Engineer: The target is a bacterial phosphoribosyl-ATP pyrophosphatase: MTEPLDPLMRLMQTLAERAETRPSGSYTTKLMEGGAAKIGQKVREEAEELIEAALETGDTGRAHFVYEAADLVYHTLVLLAWKGVDLTEVAAELARREGTSGLVEKASRKTNHNSSEK

The starting antibody Fv, numbered sequentially along each chain, is: VH: EVQLVESGGGLIQPGGSLRLSCVVSGFALMFSGLSWIRQAPGKGLEWVSVILVLGGTYYADSVKGRFTISRDSSQNTLYLQMNSLRAEDTAVYYCARHQPMRYAWGQGTLVTVSS VL: DIQMTQSPSPLSASVGDRVTITCQASQDISNRLNWYQQKPGKAPKLLIHDASSLQAGVPSRFSGSGSGTDFTFTISSLQPEDIATYYCQQIYSHVRTFGGGTKVEIK

Analyst: All structures and binding outcomes here are computed predictions, not measurements.

Engineer: Is complex formation favoured or disfavoured by VH Q99H with VH M101I?

Analyst: Disfavoured, the prediction says. VH H99 keeps the glutamine's contact with target G84 and adds a hydrogen bond to the backbone of target A81, while VH 101 grazes target W82 either way. These contacts don't explain the drop. The starting sequence remains the working design.

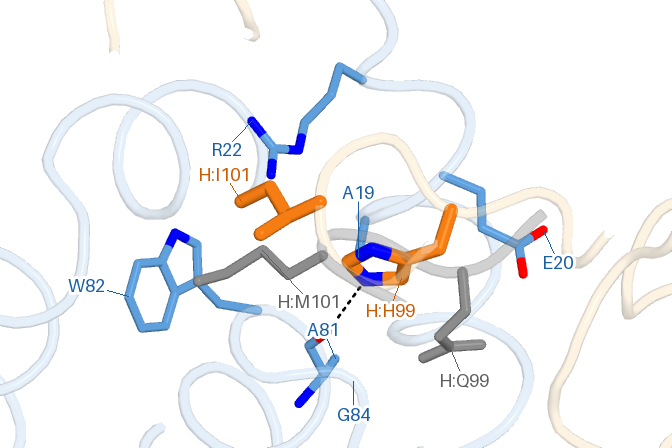
VH Q99H and M101I near target A81, W82 and G84, with old side chains gray, new ones orange and target residues blue. Each close-up shows one of several predicted models, with close polar atoms joined by dashes; the text counts only contacts that most of the models share.

Engineer: Does VH V53H reduce affinity?

Analyst: Yes, predicted affinity falls sharply. The valine rests against Q13, A16 and E17 on a target helix, and its backbone hydrogen-bonds to E17. The variant has no reliable binding position, perhaps because histidine's ring is too large here.

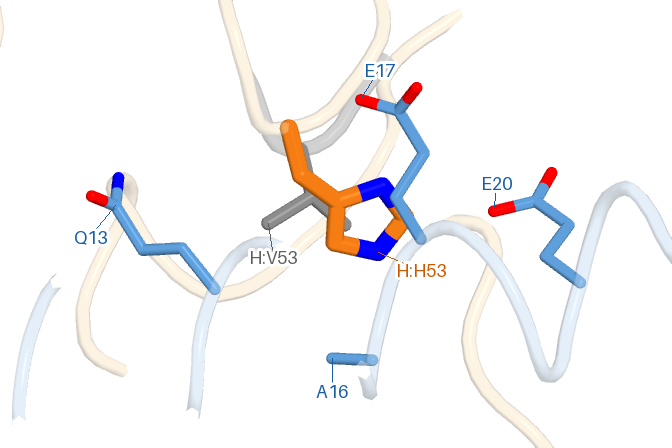
VH V53H beside target Q13, A16 and E17.

Engineer: Does the variant with VH L54H and VH P100F hold on more tightly?

Analyst: Seemingly not; its modelled grip loosens greatly. VH L54 lies against target Q13, T14 and E17, while VH P100 only brushes target A19. The new complex is too uncertain to read. Lost leucine packing or a loop reshaped without its proline could be responsible.

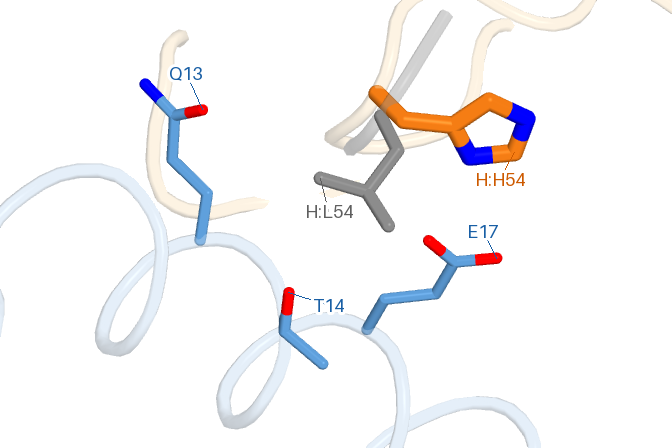
VH L54H beside target Q13, T14 and E17.

Engineer: If VH M101I alone were built, would it beat the working design?

Analyst: Probably not; it is expected to fall far short. The methionine hardly reaches target W82, yet isoleucine leaves no dependable docking. Branching near the backbone may disturb the loop, but the contacts explain neither the loss nor why it is milder alongside VH Q99H.

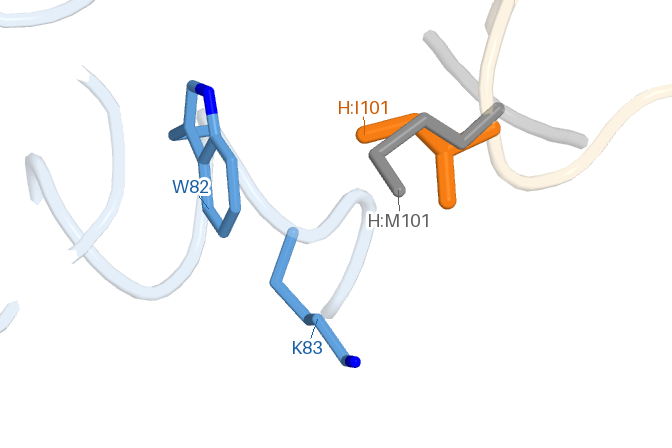
VH M101I near target W82 and K83.

Engineer: What do VH A28I and VH R102N do to affinity?

Analyst: They reduce predicted affinity steeply. VH A28 skims target D86 and T88, while VH R102 hydrogen-bonds to the backbone of target G84 and forms a salt bridge with target E89. The variant cannot be placed with confidence. Short, neutral asparagine cannot keep that bridge, though either mutation may contribute.

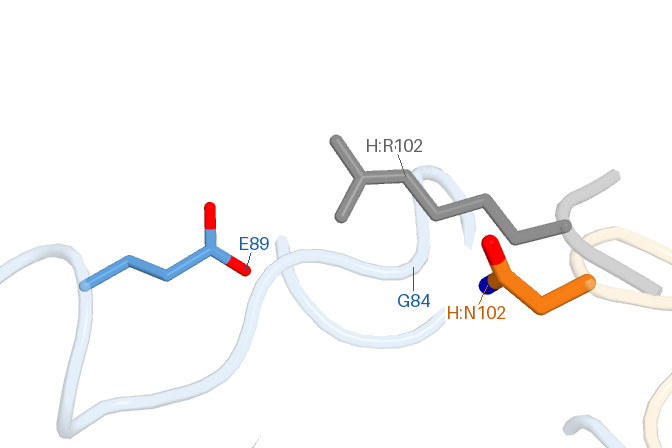
VH R102N overlaid on the earlier design's pose, with target G84 and E89.

Engineer: Do VL S30R and VL I91L favour or disfavour complex formation?

Analyst: They favour it in the model, and both enter the working design. VL S30 has no stable contact, whereas arginine reaches a target loop, hydrogen-bonding to the R22 backbone and to S24, against which it also rests. It forms a salt bridge with target E33 too. Elsewhere, VH Q99 gains a hydrogen bond to the backbone of target A81. VL 91 makes no lasting contact either way, so the arginine is the likelier cause, but this step doesn't isolate it.

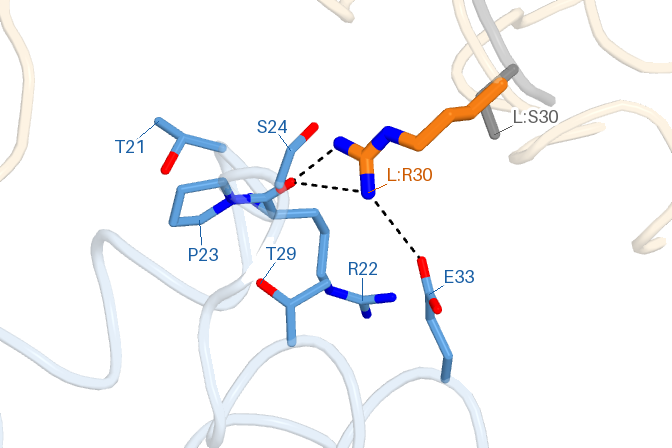
VL S30R with target R22, S24 and E33.

Engineer: Does VH S32A reduce affinity?

Analyst: No, it raises predicted affinity and is kept. Both side chains only graze target E20, but VH Q99 gains packing against E20 and a hydrogen bond to the backbone of target W82. Removing the hydroxyl may help indirectly, by letting the neighbouring loop settle.

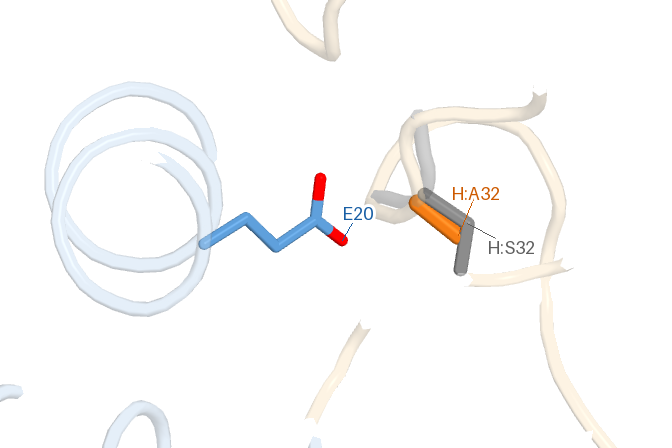
VH S32A near target E20.

Engineer: Does the VH L52K variant grip more tightly?

Analyst: Seemingly not; its predicted hold is far weaker. Leucine sits against target E17 and T21, and lysine yields no trustworthy arrangement. Despite the nearby glutamate, this spot may need leucine's nonpolar shape more than a positive charge.

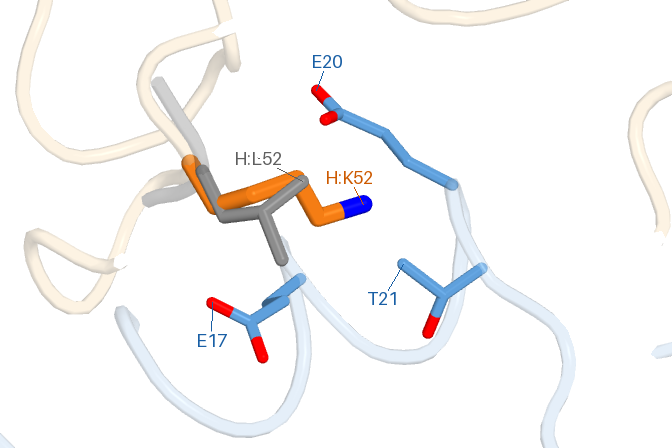
VL-paired VH L52K overlaid on the earlier design's pose, with target E17, E20 and T21.

Engineer: Assuming VL Y92K were built, would it outdo the working design?

Analyst: Probably not; they are predicted to be about even, so tyrosine stays. Either residue just brushes target S24, suggesting that little depends on this side chain. VH M30 loses its packing against target M9 without evident cost.

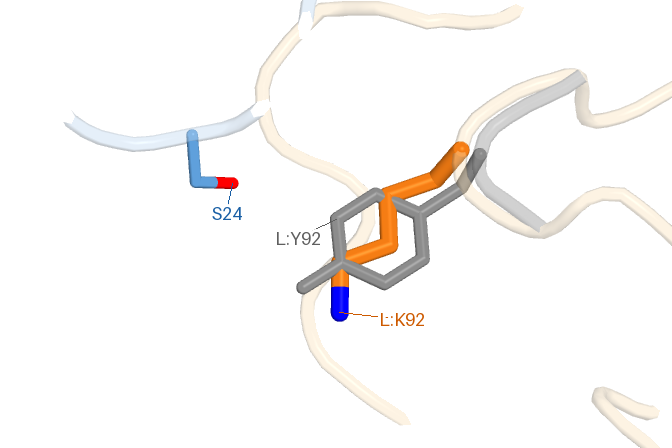
VL Y92K near target S24.

Engineer: What happens to affinity with VH F31N and VH Q99L?

Analyst: Computed affinity drops heavily. VH F31 spreads across target M9, M12, Q13, D86 and T88, and VH Q99 hydrogen-bonds to the target backbone at A81 and W82. No convincing complex emerges. Asparagine would give up the broad aromatic surface and leucine the side-chain hydrogen bonds, so either could matter.

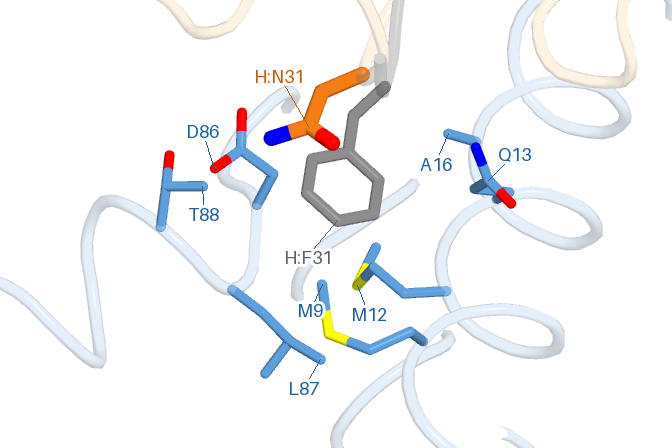
VH F31N overlaid on the earlier design's pose, with target M9, M12, Q13, D86 and T88.

Engineer: Is binding favoured or disfavoured by VH L52V with VL L91F?

Analyst: Strongly disfavoured, by prediction. VH L52 contacts target E17 and T21, and VL L91 lightly touches that same threonine. The variant's placement is unresolved. Valine may be too short, or phenylalanine may crowd the site.

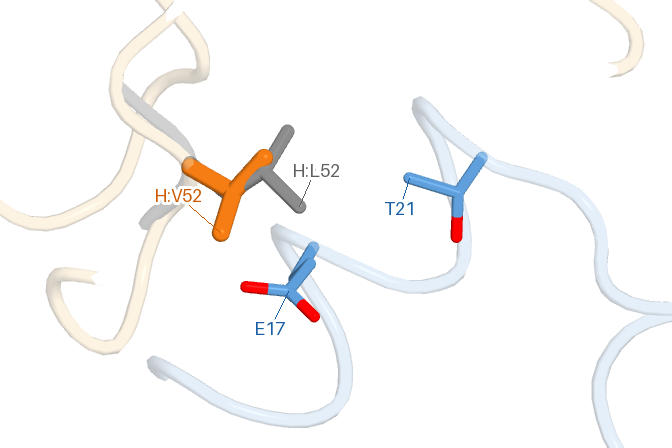
VH L52V overlaid on the earlier design's pose, with target E17 and T21.

Engineer: Does VH L52Y with VL R96Q reduce affinity?

Analyst: Yes, greatly, in the model. Both original residues lie by target T21, VL R96 only marginally, and the variant has no reliable fit. Charged, smaller and larger replacements for VH L52 all accompany large losses. That suggests leucine's shape matters, although only lysine is tested alone.

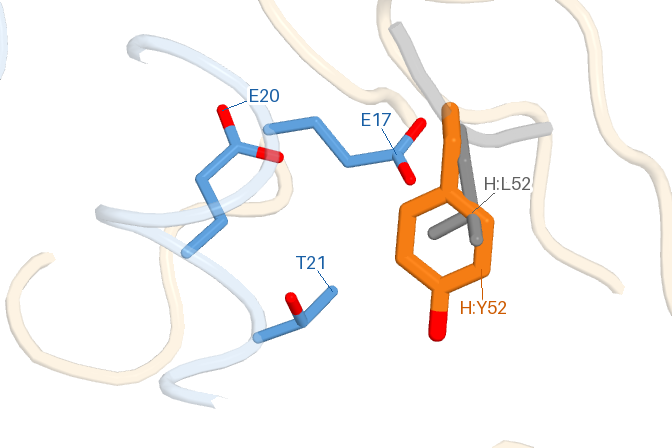
VH L52Y overlaid on the earlier design's pose, with target E17, E20 and T21.

Engineer: Does the variant with VH G33N and VH Q99H hold on more tightly?

Analyst: Seemingly yes; predicted binding improves, and both join the working design. Glycine offers only a backbone hydrogen bond to target E20. Asparagine nestles against target E17 and E20, hydrogen-bonding to E20 and the E17 backbone. VH H99 keeps the bond to target A81 and meets target G84, giving up the glutamine's contacts with target E20 and W82.

VL R96 also gains a salt bridge with target E20, while VH M30 loses its packing on target M9 and VH V53 its backbone bond to target E17. Fuller engagement of E20 may outweigh those losses, but neither mutation can take sole credit.

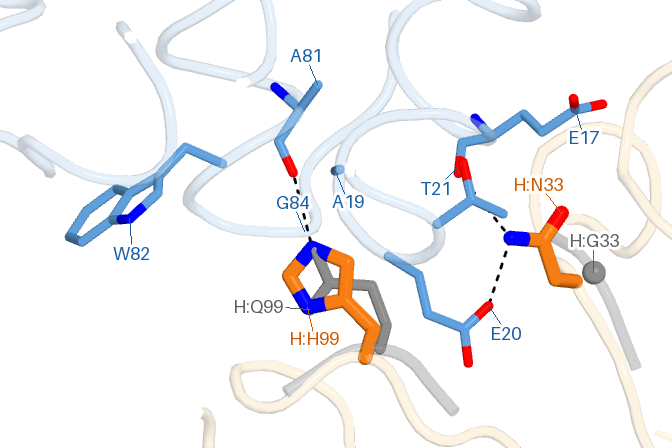
VH G33N and Q99H with target E17, E20, A81 and G84.

Engineer: If VL R32D were built, would it beat the working design?

Analyst: Probably not; it is expected to bind far more weakly. The arginine hydrogen-bonds to the backbone of target E20 and leans on target R22. Aspartate gives no credible docking. Although opposite in charge to target R22, it probably lacks the reach, and its side chain cannot donate that hydrogen bond.

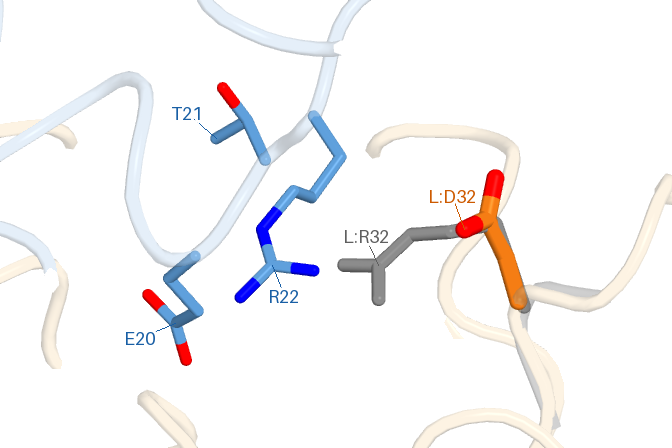
VL R32D overlaid on the earlier design's pose, with target E20, T21 and R22.

Engineer: What do VH N33G and VH H98D do to affinity?

Analyst: They cut predicted affinity severely. Both original residues touch and hydrogen-bond to target E20, VH H98 through its backbone. The variant's geometry is uncertain, but glycine removes the asparagine's amide, and aspartate would put a negative charge beside a glutamate. This step cannot separate those effects.

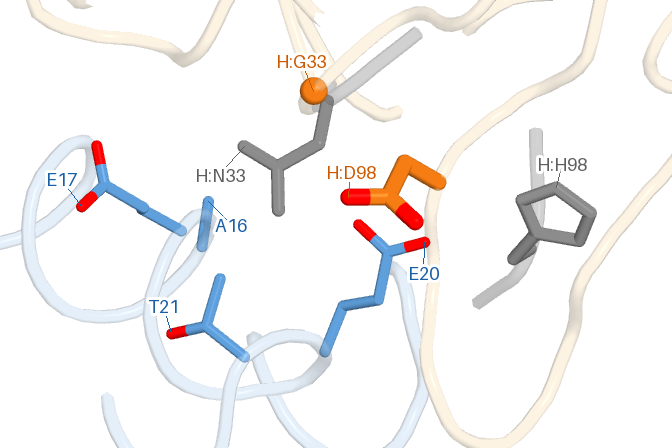
VH N33G and H98D overlaid on the earlier design's pose, with target E17 and E20.

Engineer: Is complex formation favoured or disfavoured by VL R30A with VL D50E?

Analyst: Disfavoured, as modelled. Alanine loses the arginine's contacts with target R22, S24 and E33, while either acid at VL 50 forms a salt bridge with target R22. That points to the missing arginine, without ruling out a cost from the longer acid.

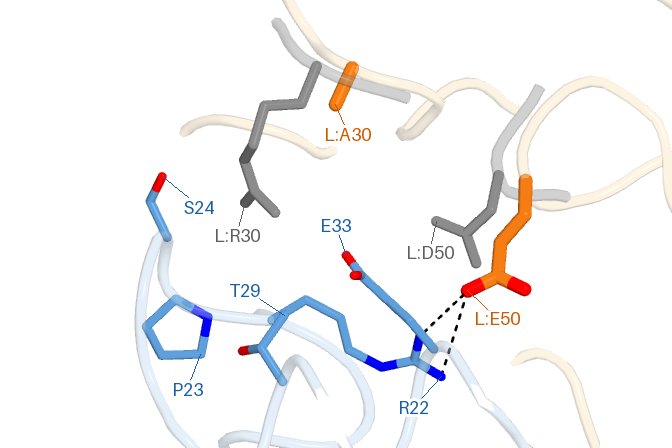
VL R30A and D50E with target R22, S24 and E33.

Engineer: Do VH N33H and VH H99Y reduce affinity?

Analyst: Yes, the predicted loss is large. VH N33 fits against target E17 and E20, and VH H99 against target A81 and G84. With both enlarged, no dependable complex appears, possibly because one or both rings crowd these hydrogen-bonding sites.

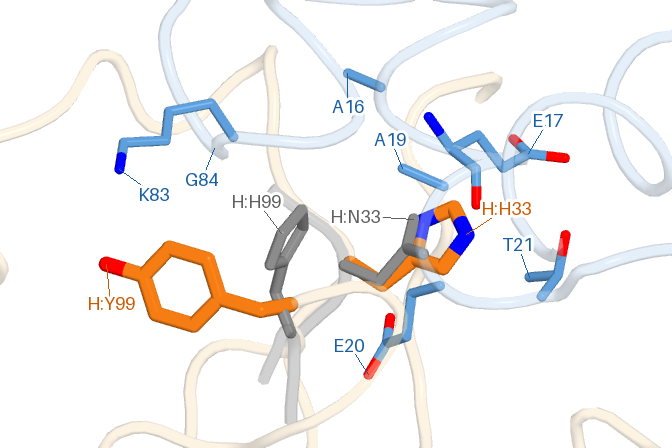
VH N33H and H99Y overlaid on the earlier design's pose, with target E17, E20, A81 and G84.

Engineer: Does the VH M101A variant hold on more tightly?

Analyst: Seemingly not; its computed grip loosens. Methionine now lies against target W82 and K83, whereas alanine scarcely reaches K83. Together with the isoleucine result, this suggests that a long, flexible, unbranched side chain suits the position.

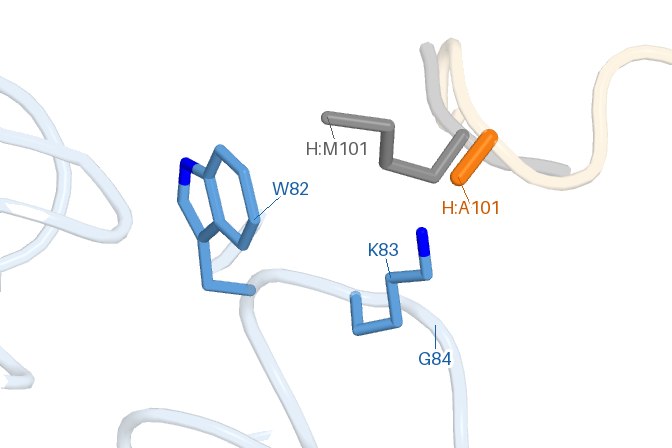
VH M101A near target W82, K83 and G84.

Engineer: Which design comes out best overall?

Analyst: The one carrying VH S32A, G33N and Q99H with VL S30R and I91L. Its modelled interface is confident, and it is predicted to bind far better than the start: VH: EVQLVESGGGLIQPGGSLRLSCVVSGFALMFANLSWIRQAPGKGLEWVSVILVLGGTYYADSVKGRFTISRDSSQNTLYLQMNSLRAEDTAVYYCARHHPMRYAWGQGTLVTVSS VL: DIQMTQSPSPLSASVGDRVTITCQASQDIRNRLNWYQQKPGKAPKLLIHDASSLQAGVPSRFSGSGSGTDFTFTISSLQPEDIATYYCQQLYSHVRTFGGGTKVEIK

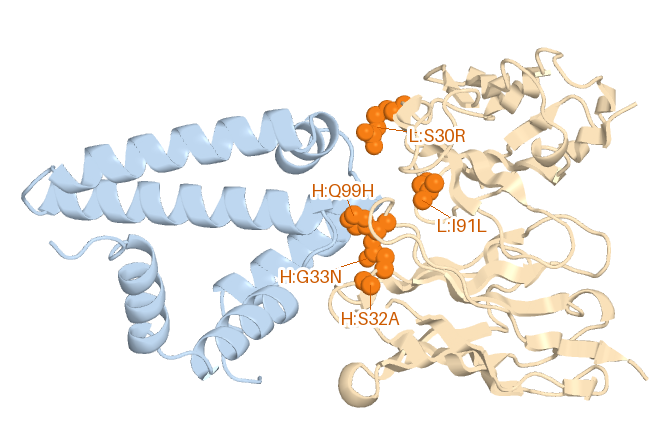
The whole final complex, with the target pale blue, the binder pale orange and side chains that differ from the start as orange spheres.

Engineer: What does this target want from a binder?

Analyst: The predictions favour nonpolar packing along the target helix from M9 to E17, supplied by aromatic VH F31 and aliphatic VH L52, V53 and L54. Around target E20 they favour hydrogen bonds from VH N33, the VH H98 backbone and VL R32, plus the positive charge of VL R96, with a small alanine nearby at VH 32.

Other charges pair up too: VL R30 with target E33, VL D50 with target R22, and VH R102 with target E89. The target stretch from A81 to G84 appears to suit a hydrogen-bond donor at VH 99 and methionine at VH 101. Several of these preferences rest on contacts or paired mutations, so they remain tentative.

The clearest things to avoid, each predicted to weaken binding on its own, are lysine at VH 52, histidine at VH 53, isoleucine or alanine at VH 101, and aspartate at VL 32. An opposite charge nearby on the target seems a poor reason to give up a side chain that already fits.